# A nanobody against MraZ, edit by edit

The surface that this nanobody covered on MraZ, a transcriptional regulator from an unclassified Elusimicrobiota bacterium, consisted of several helices and a short stretch of strand and loop. All structures and binding effects described here were computed, and none was measured.

Target sequence: MAFTGHFKHVIDSKNRLFIPVKFREGIKVFYVTIGLDGCLYLYPEEAWNRLINKFESLSLKNKEHERAFKRAFFSVAVDLQADKMGRILIPQDLKKQAKILKQAIIVGVKDRIEIWPEEKWGKYYKKAKDIIKKVAPDLEI

Starting nanobody: QVQLQESGGGLVQAGGSLRLSCAASGSDDFGYLVTWYRQAPGKQREWVATMYGDLFKGYASSVEGRFTLSRDNAKNTVYLQMNSLKPEDTAVYYCNLYLFGLFYWGQGTQVTVSS

The two are predicted to dock like this:
């Protein structure tokens, strides 16, 4: 299932964020981590497991660099489930790192969901989207 | 448009120190993932250090304990403090920034450590 579209919701006083029904249909477990650009990446469990397998099959030239990156990316990742009201609890440390205050933009990006601070959404996503469209055949992770 | 400029290189005697800077322009925010690489003449580019927000700083074993990453968000600048420099540290040093779905590179700054 491909995630598409964007939605605006408020993070409540208990750090809970509503996830649109379209984005959580048939999904029990999500994983959240900090993305490469400092927003939050939210993966359904199936997509998360594919990402793990992709990292296991890839080998960076520098093994020290590979270990450092994996440590940074995976050590802060947390599994989450939406509650009966459709809200996920955003870990305080991740919310701080992503600089999300009150308003969040929830974006479908095919295999993952991205959660952005409102004030940065227009700058980063629009520009990154245009750049990615232009250079998509050449992108490597 | 986003542009990176490294600075702070130069000629230094072994045991000396230099502080490299990587400054970003064309964006109000400096990237979350910042990496330093270096390339000596005739050799492949090698990883030096990575900063991943405020959560993580990683260093190659060849520089750990001698090199320190830091950042000044107000100036959109990342620093690499290089202490106890050795002739083996001689290289062009590049910073690399992930932003807007792309990796950006600076032009590099030469570091030369004489024995």
């Amino acid at each position: 299932m491909a995630f598409t579209g964007h939605f605006k919701h408020v993070i409540d006083s208990k750090n809970r964020l509503f996830i649109p029904v379209k984005f959580r249909e048939g999904i029990k477990v999500f994983y959240v981590t900090i993305g490469l650009d400092g927003c939050l990446y939210l993966y359904p469990e199936e997509a998360w497991n594919r990402l793990i397998n992709k990292f296991e099959s890839l080998s960076l030239k520098n093994k020290e660099h590979e270990r450092a990156f994996k440590r940074a990316f995976f050590s802060v990742a947390v599994d989450l489930q939406a509650d009966k009201m459709g809200r996920i609890l955003i870990p305080q440390d991740l919310k701080k790192q992503a600089k999300i205050l009150k308003q969040a933009i929830i974006v479908g990006v095919k295999d993952r969901i991205e959660i952005w601070p409102e004030e940065k959404w227009g700058k980063y996503y629009k520009k990154a989207k245009d750049i990615i469209k232009k250079v998509a055949p050449d992108l490597e992770i | 448009q986003v542009q990176l400029q490294e600075s702070g290189g130069g000629l230094v005697q072994a045991g000396g120190s230099l502080r490299l800077s990587c400054a970003a322009s064309g964006s109000d925010d400096f990237g979350y993932l910042v990496t330093w690489y270096r390339q000596a003449p005739g050799k492949q580019r090698e990883w030096v250090a990575t900063m991943y927000g405020d959560l993580f700083k990683g260093y190659a074993s060849s520089v750990e304990g001698r090199f320190t990453l830091s950042r000044d968000n107000a100036k959109n600048t990342v620093y690499l403090q290089m202490n106890s420099l050795k002739p083996e540290d001689t290289a062009v040093y590049y910073c690399n920034l992930y932003l807007f779905g792309l990796f950006y590179w600076g032009q590099g700054t030469q570091v030369t450590v004489s024995s």

Residues are numbered sequentially along each chain, without an antibody numbering scheme. Each step edited the incumbent, the best design so far, and was compared with it.

## The three CDR loops

In step 1, the L99A edit left the binder's predicted affinity about the same. Leu99, in CDR3, had only grazed the target's Tyr124, and alanine made no lasting contact, so little seemed to be lost. The starting design remained the incumbent.

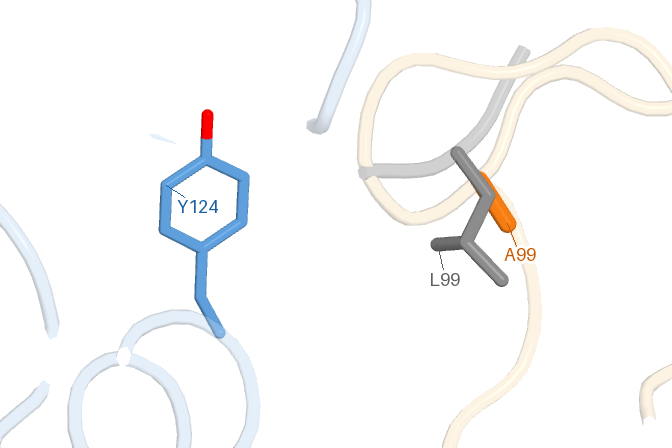
L99A beside target Tyr124, with the old side chain gray, the new one orange and target residues blue. Here and below, any dashes link polar atoms that lie close in one sampled model; the description keeps to bonds found in a majority of the models.

In the Y52F and F100G variant of step 2, the predicted hold was weaker. Tyr52 in CDR2 had packed against target Ile34, Leu36 and Ala72 and hydrogen-bonded to the Ile34 backbone, while Phe100 in CDR3 had rested on target Tyr124 and Lys127. The variant could not be placed reliably. Losing either the hydroxyl at 52 or the ring at 100 might have been responsible, and the pair was dropped.

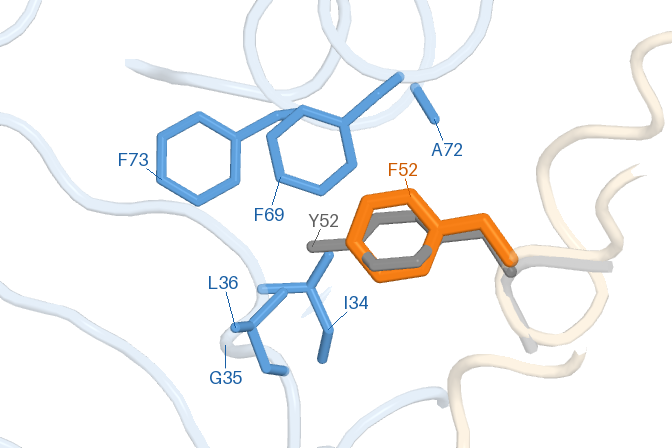
Y52F with target Ile34, Leu36, Phe69 and Ala72.

Under Y32F and L102I, step 3, predicted affinity held about steady. In CDR1, phenylalanine gave up Tyr32's hydrogen bond to target Gln97 but still packed around Ile34, Asp37 and Gly38. In CDR3, isoleucine met target Ile131 as leucine had. The binder's Tyr52 lost its bond to Ile34, while Phe100 gained a backbone bond to target Asp37. These exchanges may have cancelled out, and the incumbent stayed.

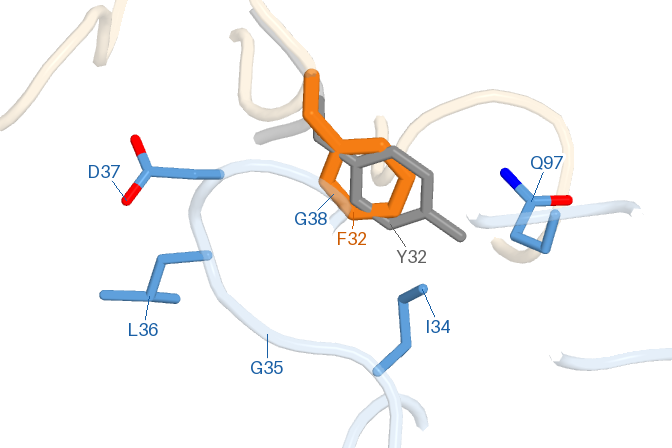
Y32F with target Ile34 through Gly38 and Gln97.

Step 4 altered the binder by G53K, and its predicted grip loosened greatly. Gly53 in CDR2 had scarcely touched target Gln97, and the lysine variant had no dependable pose. The loop may need glycine's small size or unusual backbone freedom. The edit was discarded.

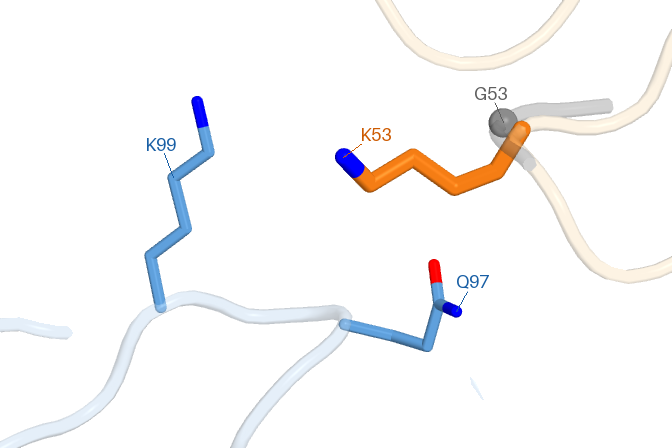
G53K near target Gln97 and Lys99.

The sequence containing G26S and F100S, step 5, was predicted to bind far more loosely and was set aside. Gly26 in CDR1 had made no stable contact, whereas Phe100 had lain against target Tyr124 and Lys127. No reliable pose emerged. A small polar serine is a poor substitute for an aromatic face, though an effect of G26S on loop shape could not be excluded.

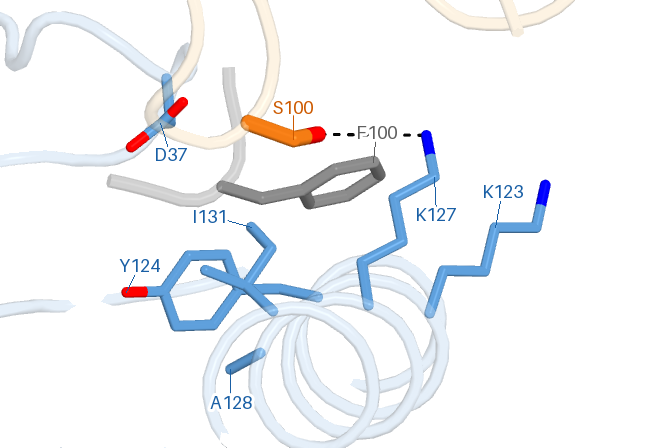
F100S with target Lys123, Tyr124 and Lys127.

Checked in silico at step 6, L33W with G53L looked like a large downgrade. Leu33 in CDR1 had only brushed target Leu36, as Gly53 had Gln97. Both replacements added bulk, and crowding could explain why the complex was not modelled with confidence. Neither was kept.

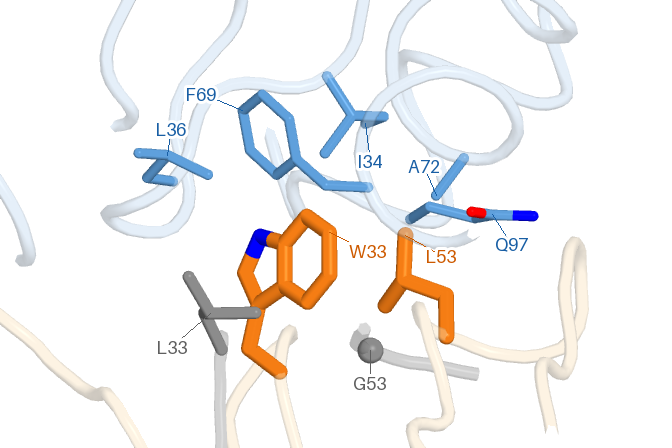
L33W and G53L with target Ile34, Leu36 and Gln97.

## CDR3 and the target's Asp37 loop

In step 7, the F100S and G101R edits decreased the binder's predicted affinity and were rejected. Gly101 had no persistent contact, and the variant's pose was uncertain. Phe100's packing on target Tyr124 and Lys127 was again a plausible loss, but this ring was never replaced on its own.

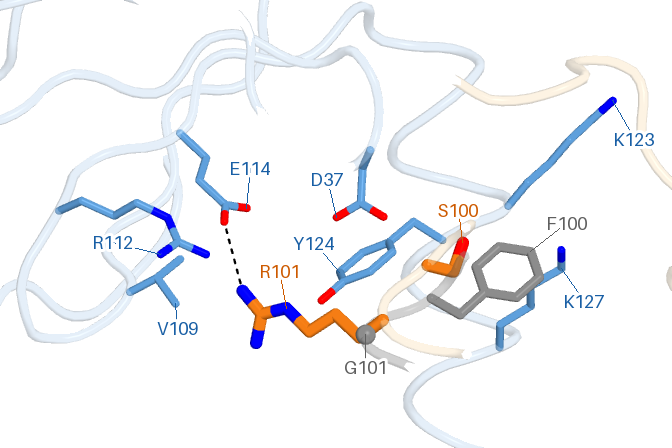
F100S and G101R with target Asp37, Glu114, Tyr124 and Lys127.

In the Y98R variant of step 8, the predicted hold was stronger. Tyr98 in CDR3 had packed on target Leu36 and Asp37. Arginine kept that packing and added a salt bridge to Asp37, a natural pairing because its long chain can lie along a surface while its positive tip meets a carboxylate. The binder's Gly101 also gained a backbone bond to Asp37. Together these apparently outweighed the hydrogen bonds lost from binder Tyr32 to target Gln97 and from Tyr52 to Ile34. This became the incumbent.

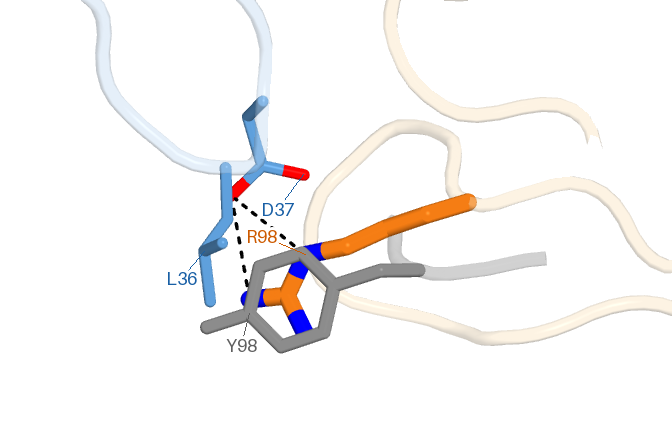
Y98R with target Leu36 and Asp37.

Under L99A, made on the Arg98 design in step 9, predicted affinity went down. Leucine and alanine both barely reached target Asp37, and the binder's Tyr32 and Tyr52 even regained their hydrogen bonds, so the contacts did not explain the decline. The same edit had been neutral in step 1, suggesting that its effect depended on its neighbours. The incumbent kept Leu99.

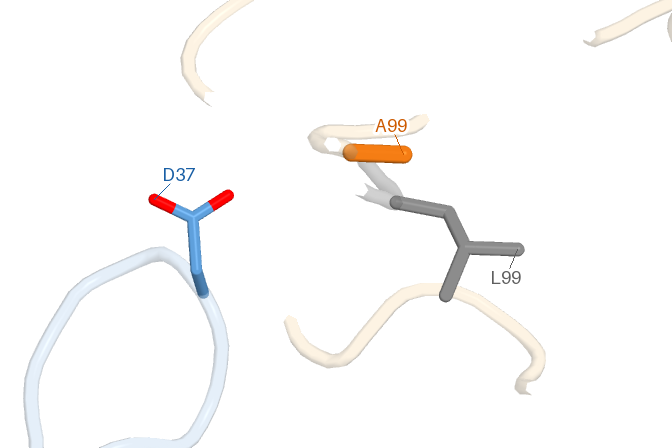
L99A beside target Asp37.

## CDR1, CDR2 and the surface around the target's Ala68

Step 10 altered the binder by F56V and L99G, which greatly loosened its predicted grip. Phe56 in CDR2 had covered target Ala68, Arg71 and Ala72, while Leu99 had hardly met Asp37. The variant had no trustworthy pose and was dropped. Valine may have been too short to cover that helix, or glycine may have left CDR3 too flexible.

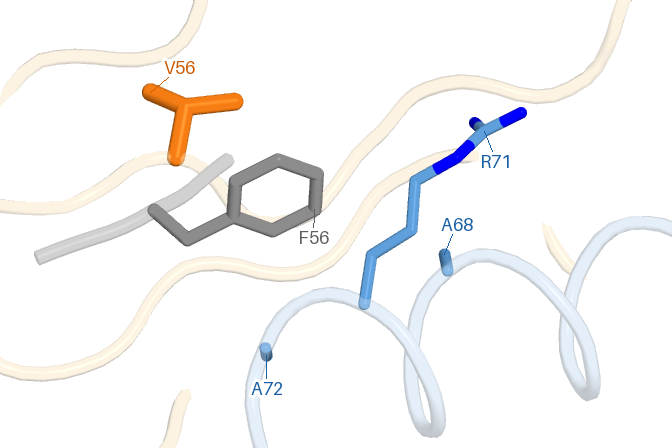
F56V, laid onto the earlier design's pose, with target Ala68, Arg71 and Ala72.

The sequence containing Y32F and T50G, step 11, was predicted to bind more loosely. Phe32 still packed on target Ile34 and Gly38 but exchanged Gln97 for Leu36. Glycine at CDR2 position 50 lost threonine's light contact with target His65, to which the binder's Tyr52 now hydrogen-bonded. Y32F had been tolerated in step 3, which cast suspicion on T50G, although the background differed. Neither edit was retained.

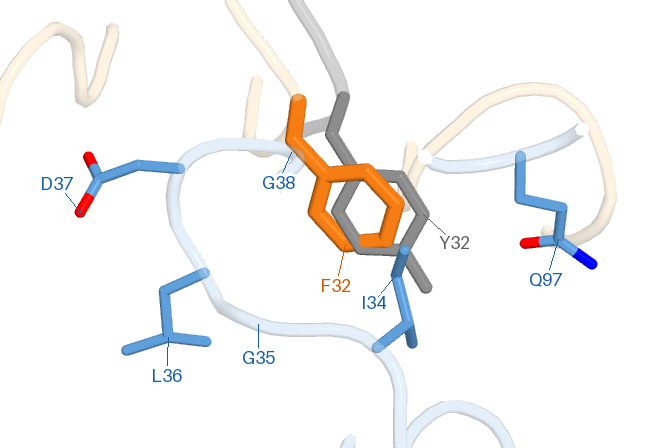
Y32F with target Ile34, Leu36, Gly38 and Gln97.

Checked in silico at step 12, L33M with L102T looked like an upgrade. Methionine grazed target Leu36 as leucine had. Threonine kept a faint contact with target Lys127 and left Ile131. The binder's Phe100 gained a backbone bond to target Asp37 but stopped packing on Lys127. These modest shifts offered no clear explanation and did not separate the two edits. Both entered the new incumbent.

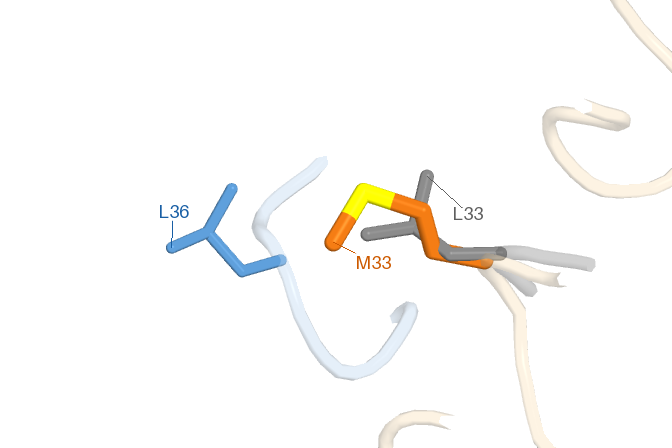
L33M beside target Leu36.

In step 13, the G58T edit sharply decreased the binder's predicted affinity. Gly58 in CDR2 had just touched target Ala68, and threonine packed against it. However, the binder's Tyr52 lost both its own packing on Ala68 and its hydrogen bond to the backbone of target Phe69. The added side chain seemed to displace a more valuable neighbour, so glycine stayed.

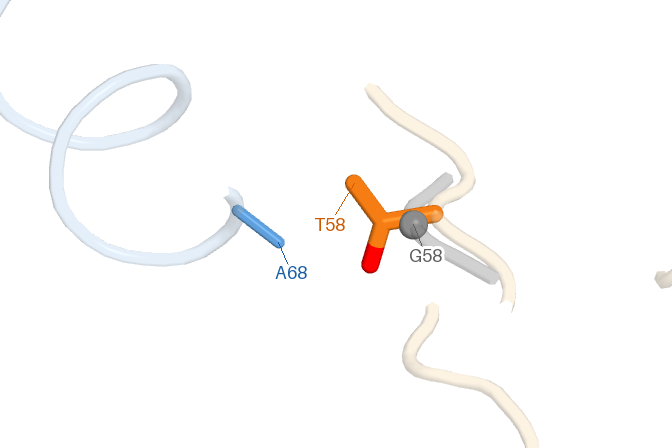
G58T beside target Ala68.

In the Y52N and L55F variant of step 14, the predicted hold was far weaker. Tyr52 had packed on target Ala68, Phe69 and Ala72 and bonded to the Phe69 backbone. Leu55, also in CDR2, had nestled against target Ile34, Val76 and Gln97. No convincing pose was found. Asparagine lacks tyrosine's reach and ring, and phenylalanine may have overfilled leucine's place. The incumbent was unchanged.

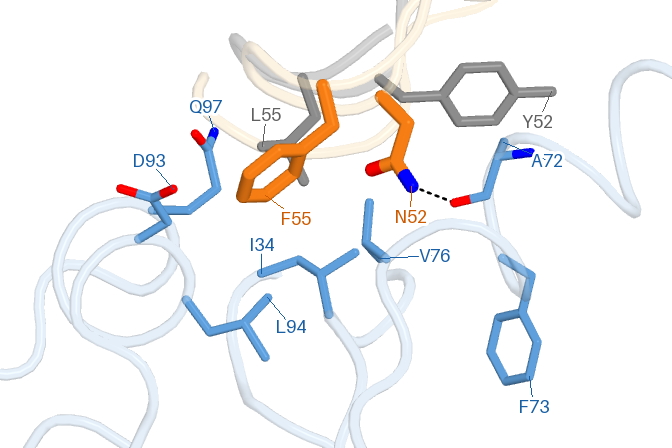
Y52N and L55F with target Ile34, Ala72, Val76 and Gln97.

## Around the target's Tyr124 helix

Under L99A and G101W, step 15, predicted affinity went up. Tryptophan preserved Gly101's backbone bond to target Asp37 and laid its broad ring against Tyr124 and Ala128. The binder's Phe100 added a backbone bond to target Tyr124 and packed on Lys127 again, while position 99 remained at the fringe. Since L99A alone had never helped, tryptophan was the likelier contributor, though alanine may have made room for it. The pair was carried into the new incumbent.

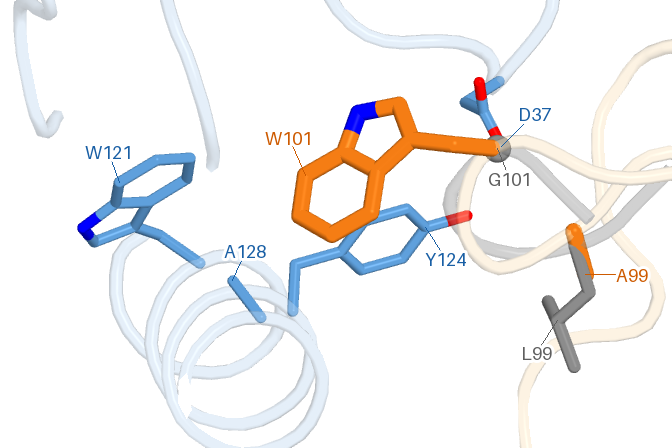
G101W and L99A with target Asp37, Trp121, Tyr124 and Ala128.

Step 16 altered the binder by D29Y and Y32L, and its predicted grip became far looser. In CDR1, Asp29 had formed salt bridges with target Lys99 and Lys120, and Tyr32 had packed on Ile34, Gly38 and Gln97. The variant could not be positioned reliably and was rejected. Removing the charge, the ring at 32 or both could have accounted for this.

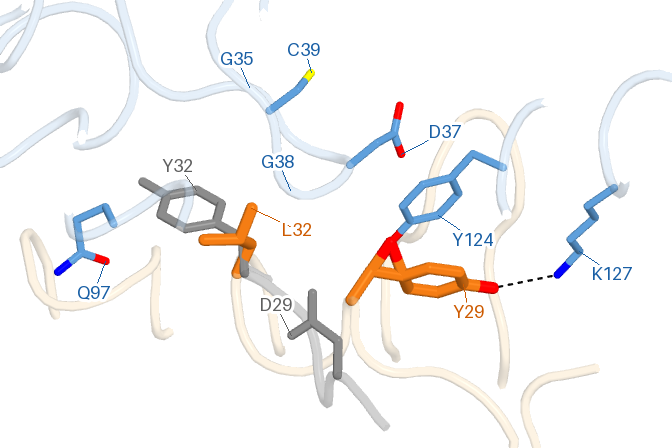
Y32L and D29Y with target Asp37, Gly38, Gln97 and Tyr124.

## The interface as a whole

The best design was the incumbent from step 15, carrying L33M, Y98R, L99A, G101W and L102T. It was predicted to bind far better than the starting nanobody, with moderate confidence in the modelled interface.

Final nanobody: QVQLQESGGGLVQAGGSLRLSCAASGSDDFGYMVTWYRQAPGKQREWVATMYGDLFKGYASSVEGRFTLSRDNAKNTVYLQMNSLKPEDTAVYYCNLRAFWTFYWGQGTQVTVSS

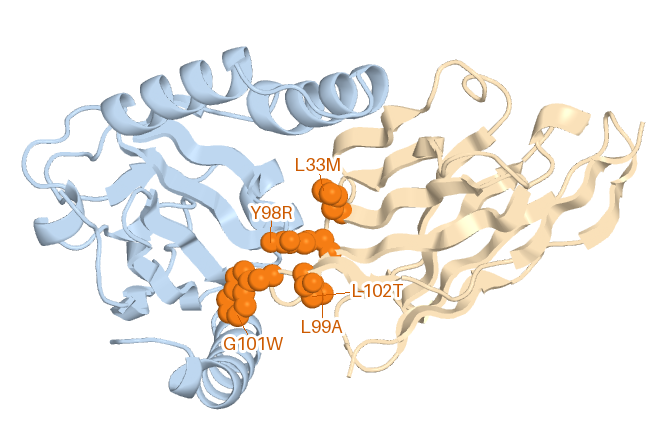
The final complex, with the target pale blue, the binder pale orange and side chains that differ from the start shown as orange spheres.

In CDR3, the predictions favored arginine at 98 to pair with target Asp37, and aromatic rings at 100 and 101 against the Tyr124 helix, with their backbones also bonding to Asp37. In CDR2, they favored keeping Tyr52 and Phe56 over the target's Ala68 to Val76 surface, and Leu55 beside Gln97. In CDR1, they favored a ring at 32 against target Ile34 and Gly38, and an acid at 29 facing Lys99 and Lys120. Support for most of these came from paired edits. Binder Asp28, which paired with target Lys123, and framework Trp47 and Ser61, near target Glu64, also contributed contacts but were never varied.

The predictions argued against adding bulk at binder Gly53 or Gly58, and against trading the interface's aromatic rings for smaller side chains.